Client: My starting design is a minibinder against a transcriptional regulator from Flavobacteriales, possibly just one domain of it. How does it sit?

Target: MNITKKFRVVKKGDNPALGNFVRYYLHQNQVAMKTVSDGLGVRYSTLNNYLKNTSFQFTILWRMSQIVNYNFLMDLGEWLGIPYETKAEKALKEQLESLHKENQALQKENELLRELLKR

Starting design: YHYFSDEELRRITLTREQLRAALSQLDDPEVNARVAEAFDRNGGLTLLQFRDLALEIARERGGDDAEDVADLAEAAEFVAALDQ

Predicted starting complex, target first:
């Protein structure tokens, strides 16, 4: 991913240009600007003014995320780069560990059964 | 907040795909038709030519609609900037 085009920054971790970030998503995913402006209840030029800025009110970003059904917050969270384990990630790690242990037990049982069948 | 210098606006041309992407942001049939006609007549459009046409149409409409049409020039610059 081109961080200059998506976030309009030159260095990892830099504060992204929020307007550019949203505009990039809409373009790349062929989401009409009208979909967003209608959802926000604003004219095209009002939405365009939001998307020109490096920042705008958090509530606007929240509403945009809902309107287009895309989690801009998680996308930005991954860019921010501060470690955070979601509940889902924790659950998957626990499930993976459990399945790994079960796989090891079954492999050991398979080895024992194969040894018994040699005679 | 600008994507290109004045010199770049005169030099950079829009592809048909870039033009369609920019026009879809407002999706106004009259604007779409006039821009398509100008593109075909000139064998393409620079960013400056697109901006001038958008401003011309904006002046004809006036009112709140004028601001919407004028802002399409920034849409075209954004789309072109993605390819730089």
């Amino acid at each position: 991913m081109n961080i200059t085009k998506k976030f309009r920054v030159v260095k990892k971790g830099d504060n992204p240009a929020l307007g550019n970030f949203v505009r990039y998503y809409l373009h790349q995913n062929q989401v009409a600007m009208k979909t967003v402006s209608d959802g926000l209840g604003v004219r095209y030029s009002t939405l365009n003014n939001y998307l020109k800025n490096t920042s705008f009110q958090f509530t606007i970003l929240w509403r945009m995320s809902q309107i287009v059904n895309y989690n801009f917050l998680m996308d930005l969270g991954e860019w921010l780069g501060i470690p955070y384990e979601t509940k889902a990630e924790k659950a998957l790690k626990e499930q993976l560990e459990s399945l790994h242990k079960e796989n090891q037990a079954l492999q050991k049982e398979n080895e024992l059964l194969r040894e018994l069948l040699k005679r | 907040y600008h994507y290109f210098s004045d010199e770049e606006l005169r030099r950079i041309t829009l592809t048909r795909e870039q033009l369609r992407a920019a026009l879809s942001q407002l999706d106004d049939p009259e604007v779409n038709a006039r821009v398509a006609e100008a593109f075909d007549r000139n064998g393409g459009l620079t960013l400056l030519q697109f901006r001038d046409l958008a401003l011309e149409i904006a002046r004809e409409r006036g009112g709140d609609d004028a601001e919407d049409v004028a802002d399409l020039a920034e849409a075209a610059e954004f789309v072109a900037a993605l390819d730089q």

Consultant: The structures and binding effects here all come from computation, not measurement. The binder leans mainly on helix 5. Its acidic residues, from Asp64 to Glu74, meet the target's Arg43, Tyr44, Ser45, Asn48 and Lys52, while its Phe78, Val79 and Leu82 gather around the target's His27. From helix 2, the binder's Gln25 and Leu26 rest against the target's Tyr44.

Client: What does A21P do?

Consultant: It is expected to hurt. The binder's Ala21, in helix 2, only grazes the target's His27, yet with proline the complex cannot be modelled reliably. Proline lacks a backbone amide hydrogen and may disturb the helix.

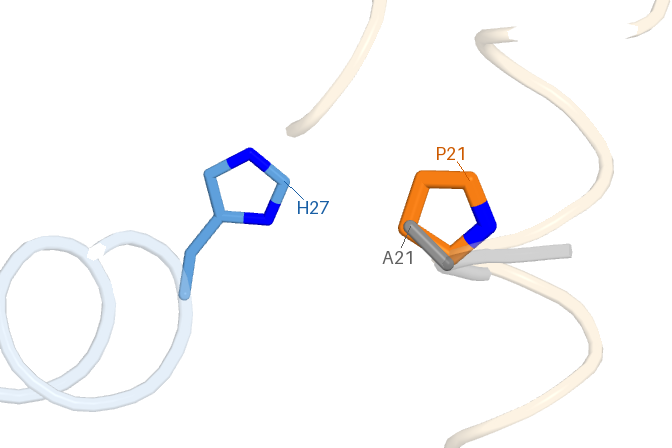
A21P near the target's His27, with the old side chain gray, the new one orange and target residues blue, as in every close-up. Here and below, any dashes link polar atoms that lie close in one sampled model; the text follows the consensus of the predictions, so the two can differ.

Client: And A21D?

Consultant: No real change is predicted. Aspartate brushes the target's His27 as lightly as alanine does, though the binder's Val79 loses touch with that histidine. This tolerance suggests that proline's trouble lies in the backbone.

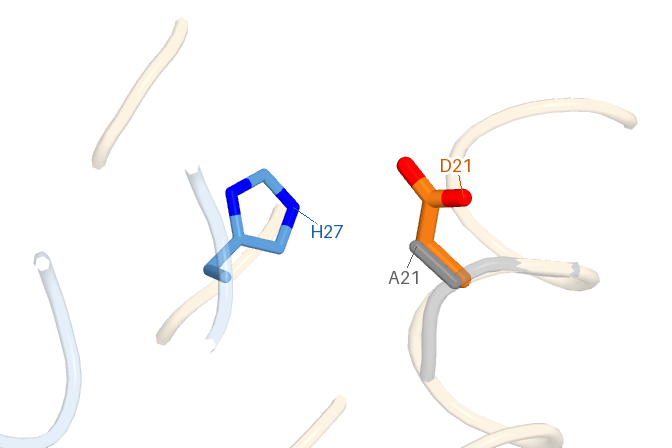
A21D beside the target's His27.

Client: What about D68Q with Q84L?

Consultant: The pair is predicted to destabilize the complex. In helix 5, the binder's Asp68 forms a salt bridge with the target's Arg43, lies against Tyr44 and hydrogen-bonds to the side chain and backbone of Ser45. The binder's terminal Gln84 only skims the target's Lys5. No dependable pose emerges. Losing Asp68's charge is a plausible cause, but this design cannot separate the substitutions.

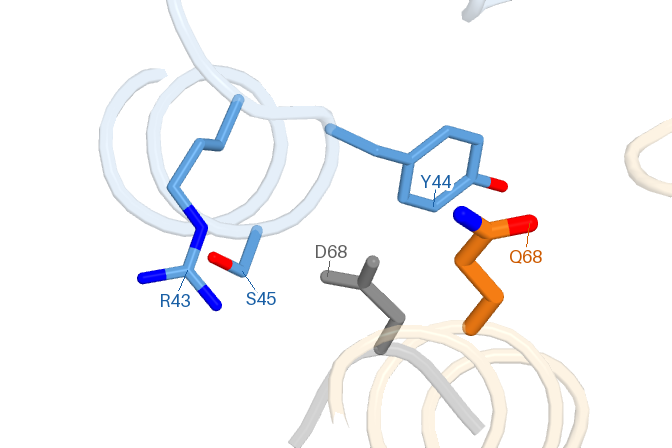
D68Q with the target's Arg43, Tyr44 and Ser45.

Client: How do L26V and F78E fare together?

Consultant: They are expected to hurt. The binder's Leu26 rests on the target's Tyr44, and its Phe78 on the target's Arg23 and His27. Valine shortens one hydrophobic side chain, and glutamate replaces a broad ring with a charge. Either could spoil the fit, and the binder's placement becomes uncertain.

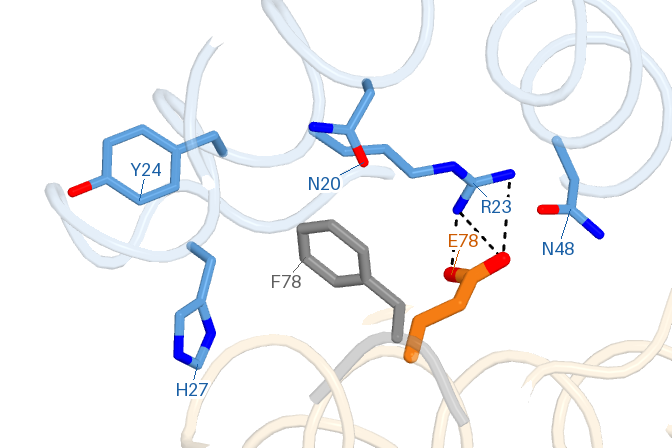
F78E among the target's Asn20, Arg23, Tyr24, His27 and Asn48.

Client: And Q84L alone?

Consultant: The predicted effect is negligible. Leucine, like glutamine, hardly reaches the target's Lys5. That points to D68Q as the likely culprit in the earlier pair.

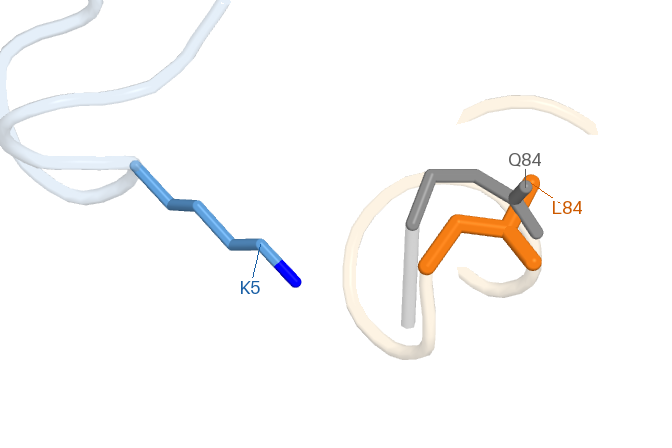
Q84L near the target's Lys5.

Client: What happens with Y1W?

Consultant: It is expected neither to help nor to hurt. The binder's Tyr1, in the opening loop, has glancing contact with the target's Arg8 and Lys52. Tryptophan settles against Arg8, as aromatic rings often do with arginine, but with no evident benefit.

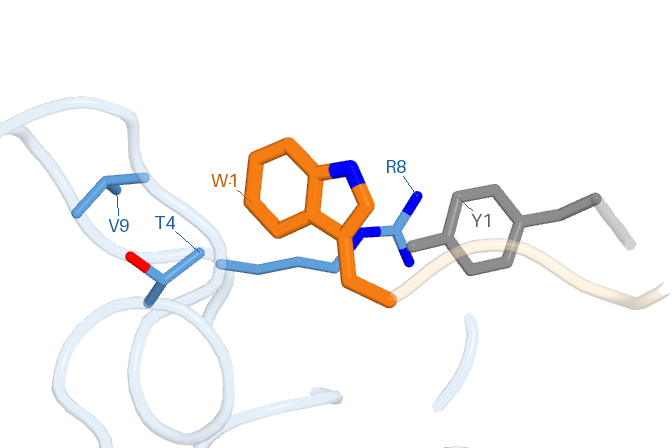
Y1W with the target's Thr4, Arg8 and Val9, the old binder laid onto the new pose.

Client: What about E74F?

Consultant: Predicted stability stays about level. In helix 5, the binder's Glu74 hydrogen-bonds to the target's Asn48 and pairs with Lys52. Phenylalanine gives up those bonds and lies against the target's Arg23 and Lys52. The binder's Asp71 takes over the salt bridge to Lys52, while its Val79 slips off the target's His27. The gains and losses may cancel.

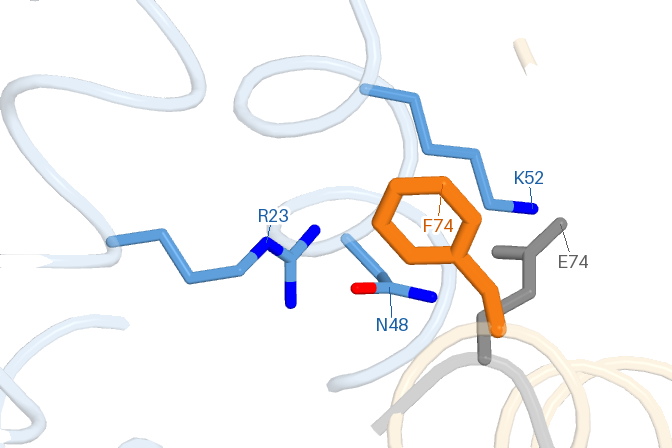
E74F with the target's Arg23, Asn48 and Lys52.

Client: Suppose D65R and D83Q come together?

Consultant: That design is predicted to destabilize the complex. Both sit in helix 5, where the binder's Asp65 forms a salt bridge with the target's Arg43 and its Asp83 just brushes the target's Lys5. No trustworthy pose remains. Putting arginine opposite arginine is the likelier problem, although neither substitution is isolated.

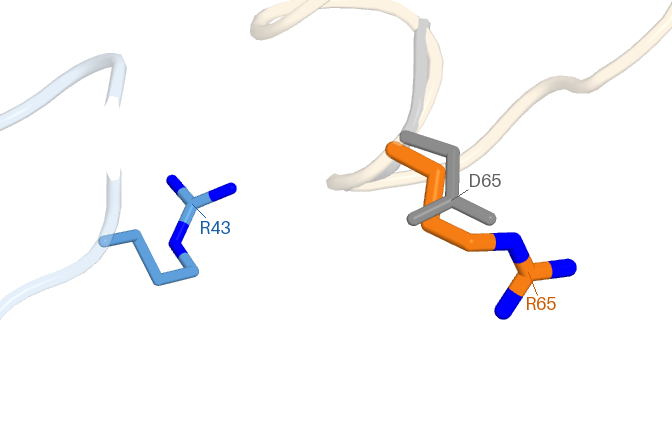
D65R beside the target's Arg43.

Client: How does D68F do?

Consultant: It is expected to hurt. Phenylalanine can supply neither aspartate's salt bridge to the target's Arg43 nor its side-chain hydrogen bonds to Ser45, and the binder finds no convincing placement. This pocket seems to need polar bonding more than bulk.

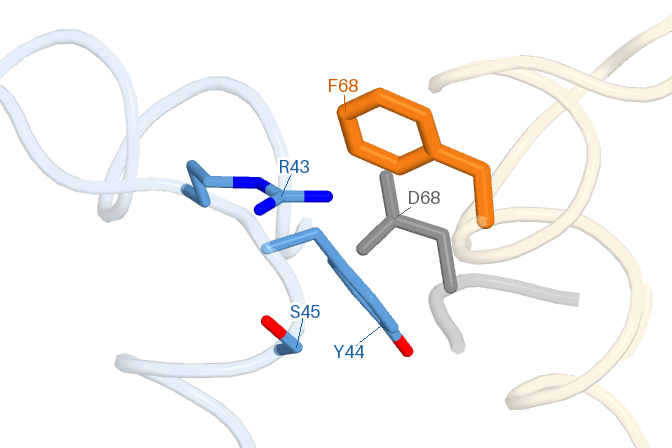
D68F with the target's Arg43, Tyr44 and Ser45.

Client: And Q25L?

Consultant: The complex is predicted to be destabilized. The binder's Gln25 lies against the target's Met33 and Tyr44 and hydrogen-bonds to the tyrosine. With leucine the pose is unreliable, which suggests that the amide matters even among fairly hydrophobic neighbours.

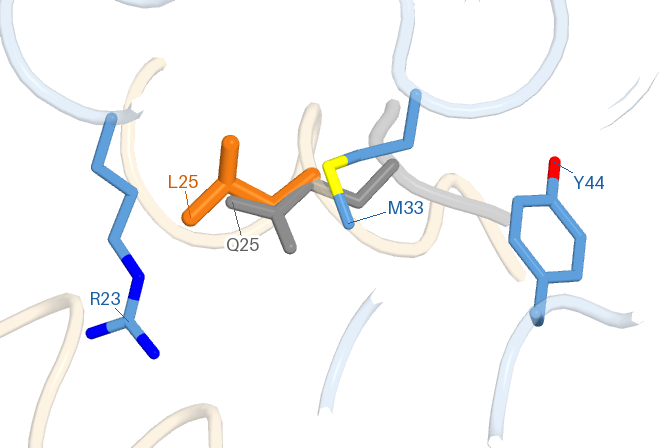
Q25L with the target's Arg23, Met33 and Tyr44.

Client: What of E67W with D68E?

Consultant: Together they are expected to hurt. The binder's Glu67 touches the target's Ser45, right beside the network around the binder's Asp68. Glutamate keeps aspartate's charge but may overshoot its partners, and tryptophan may crowd the site. Without a credible pose, the blame cannot be assigned.

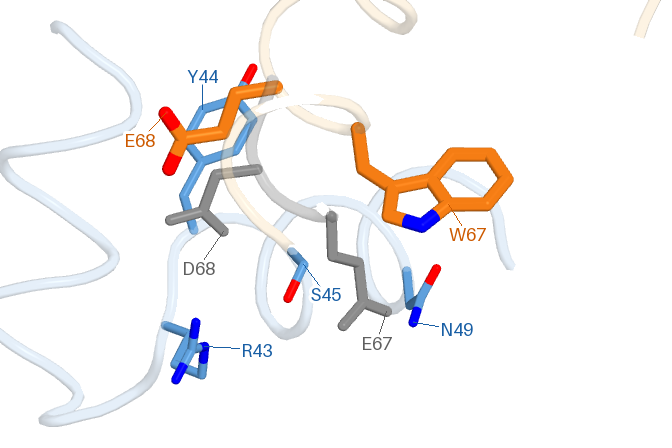
E67W and D68E with the target's Arg43, Tyr44, Ser45 and Asn49.

Client: What does A75S do?

Consultant: It is predicted to stabilize the complex greatly, and this design replaces the start as the running best. In helix 5, the binder's Ala75 scarcely meets the target's Tyr44, whereas serine hydrogen-bonds to it. The binder's Gln25 also gains a hydrogen bond to the backbone of the target's Met33. A small hydroxyl probably supplies a polar partner without crowding the tyrosine.

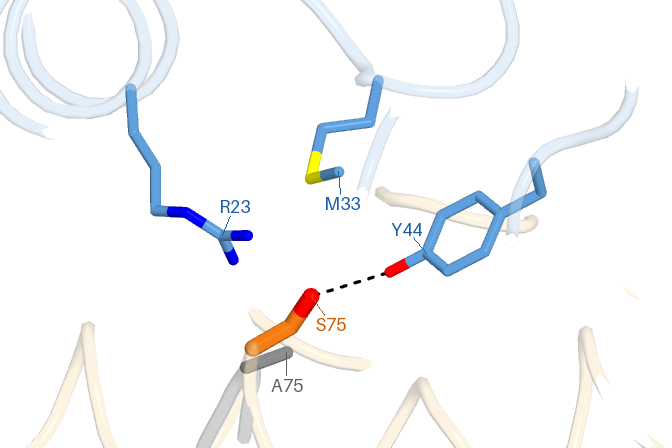
A75S with the target's Arg23, Met33 and Tyr44.

Client: On that background, what about E74D with F78Y?

Consultant: They are expected to help, and both carry forward into the running best. The binder's Asp74 keeps glutamate's bonds to the target's Asn48 and Lys52. Its Tyr78 stays against the target's Arg23 and His27 and hydrogen-bonds to the backbone of Tyr24, where phenylalanine only touches that residue. The binder's Ser75 also bonds to the target's Arg23. The added hydrogen bonds may explain the gain, but neither substitution can take sole credit.

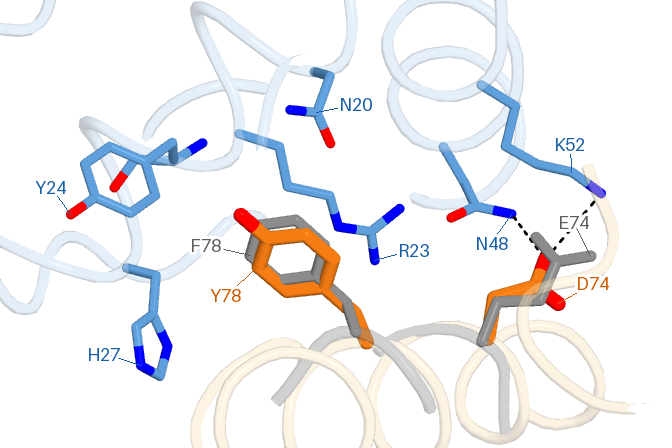
E74D and F78Y with the target's Asn20, Arg23, Tyr24, His27, Asn48 and Lys52.

Client: And adding A81W?

Consultant: This is predicted to stabilize the complex, so it joins the running best. Late in helix 5, the binder's Ala81 has no consistent partner. Tryptophan lies against the target's Lys5 and hydrogen-bonds to it through its own backbone, the large ring probably suiting lysine's long carbon chain.

The binder's Tyr1 also rearranges, trading a hydrogen bond to the target's Arg8 for bonds to the backbones of Asn20 and Lys52 and contact with Asn53. The binder's Glu67 leaves the target's Ser45. The benefit may therefore be partly indirect.

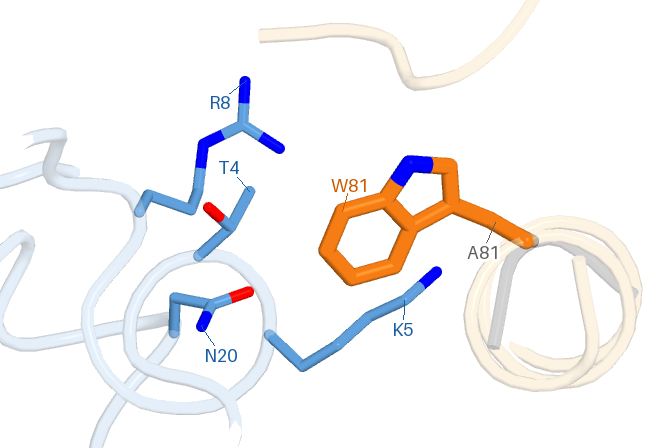
A81W with the target's Thr4, Lys5, Arg8 and Asn20.

Client: What happens with D68R?

Consultant: It is expected to hurt badly. Arginine still touches the target's Tyr44, but loses aspartate's bonds to Arg43 and Ser45 and brings a positive charge close to the target's Lys34. The binder's Gln25 and Leu26 come away from Tyr44. Its Glu67 picks up bonds to Arg43 and Ser45, and its His2 a backbone bond to the target's Arg8, apparently without making up the loss.

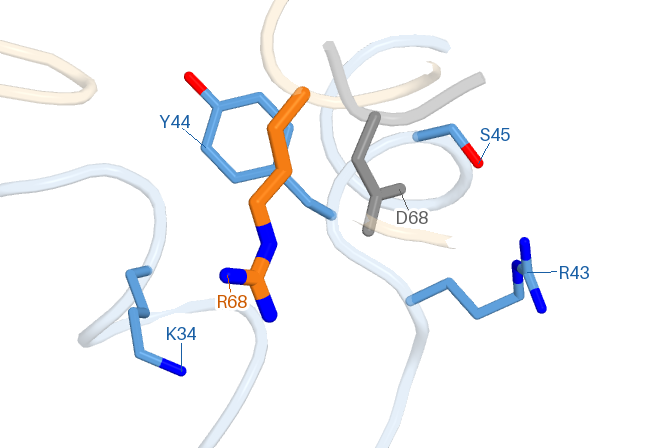
D68R with the target's Lys34, Arg43, Tyr44 and Ser45.

Client: And Y3F?

Consultant: Predicted binding is essentially unchanged, so the running best stands. In the opening loop, the binder's Tyr3 hydrogen-bonds to the target's Asn20, while phenylalanine leans on the target's Arg8 instead. The binder's Tyr1 loses its contact with Arg8 and its bonds to the target backbone at Asn20 and Leu51. This loop seems to have several comparable arrangements.

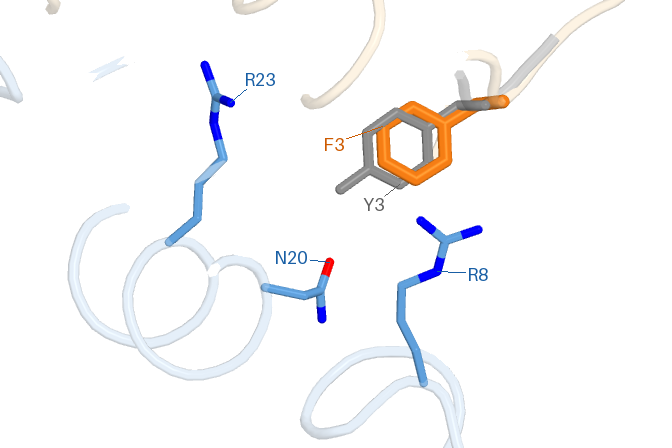
Y3F with the target's Arg8, Asn20 and Arg23.

Client: What about L72A with V79F?

Consultant: The pair is predicted to destabilize the complex severely. In helix 5, the binder's Leu72 only grazes the target's Tyr44, and its Val79 sits against the target's His27. The new design yields no reliable pose. Alanine might weaken the binder's own packing, or phenylalanine might be too large beside the histidine, but the contacts don't settle it.

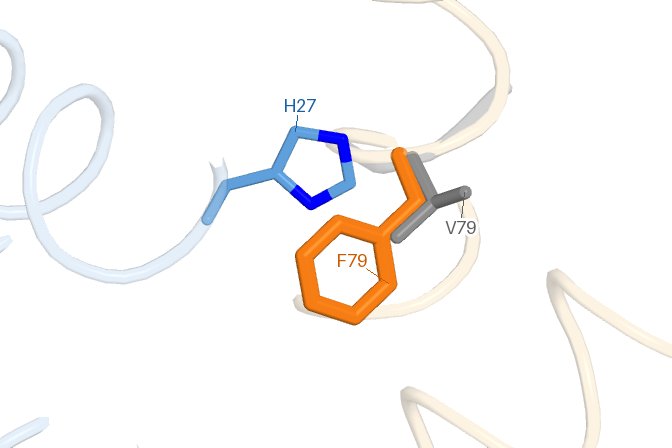
V79F beside the target's His27.

Client: Which design is best overall?

Consultant: The one combining A75S, E74D, F78Y and A81W. It is predicted to bind far better than the start, and its interface is modelled with confidence.

Final design: YHYFSDEELRRITLTREQLRAALSQLDDPEVNARVAEAFDRNGGLTLLQFRDLALEIARERGGDDAEDVADLADSAEYVAWLDQ

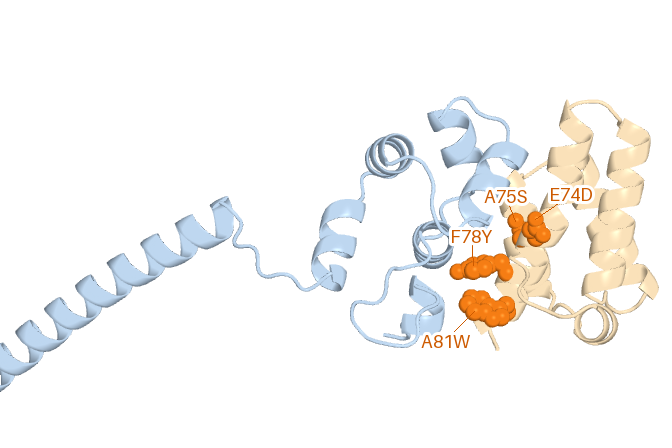
The whole final complex, with the target pale blue, the binder pale orange and the side chains that differ from the start as orange spheres.

Client: So what does this target want from a binder?

Consultant: The predictions favor an acidic stretch on helix 5. Keep the binder's Asp68 for the target's Arg43 and Ser45, Asp65 for Arg43, and Asp71 and Asp74 for the target's Asn48 and Lys52, although position 74 also tolerates phenylalanine. Around the target's Tyr44, they favor the binder's small polar Ser75, its Gln25 amide and its hydrophobic Leu26. Further along, they favor the binder's aromatic Tyr78 against the target's Arg23 and His27, Val79 and Leu82 beside His27, and a large Trp81 against the target's Lys5.

Avoid replacing the binder's Asp68, stripping the amide from position 25 or putting proline at 21. Arginine at 65, glutamate at 78 and phenylalanine at 79 also look risky, though each appears only in a pair. The substitutions at binder positions 1, 3 and 84 make little predicted difference.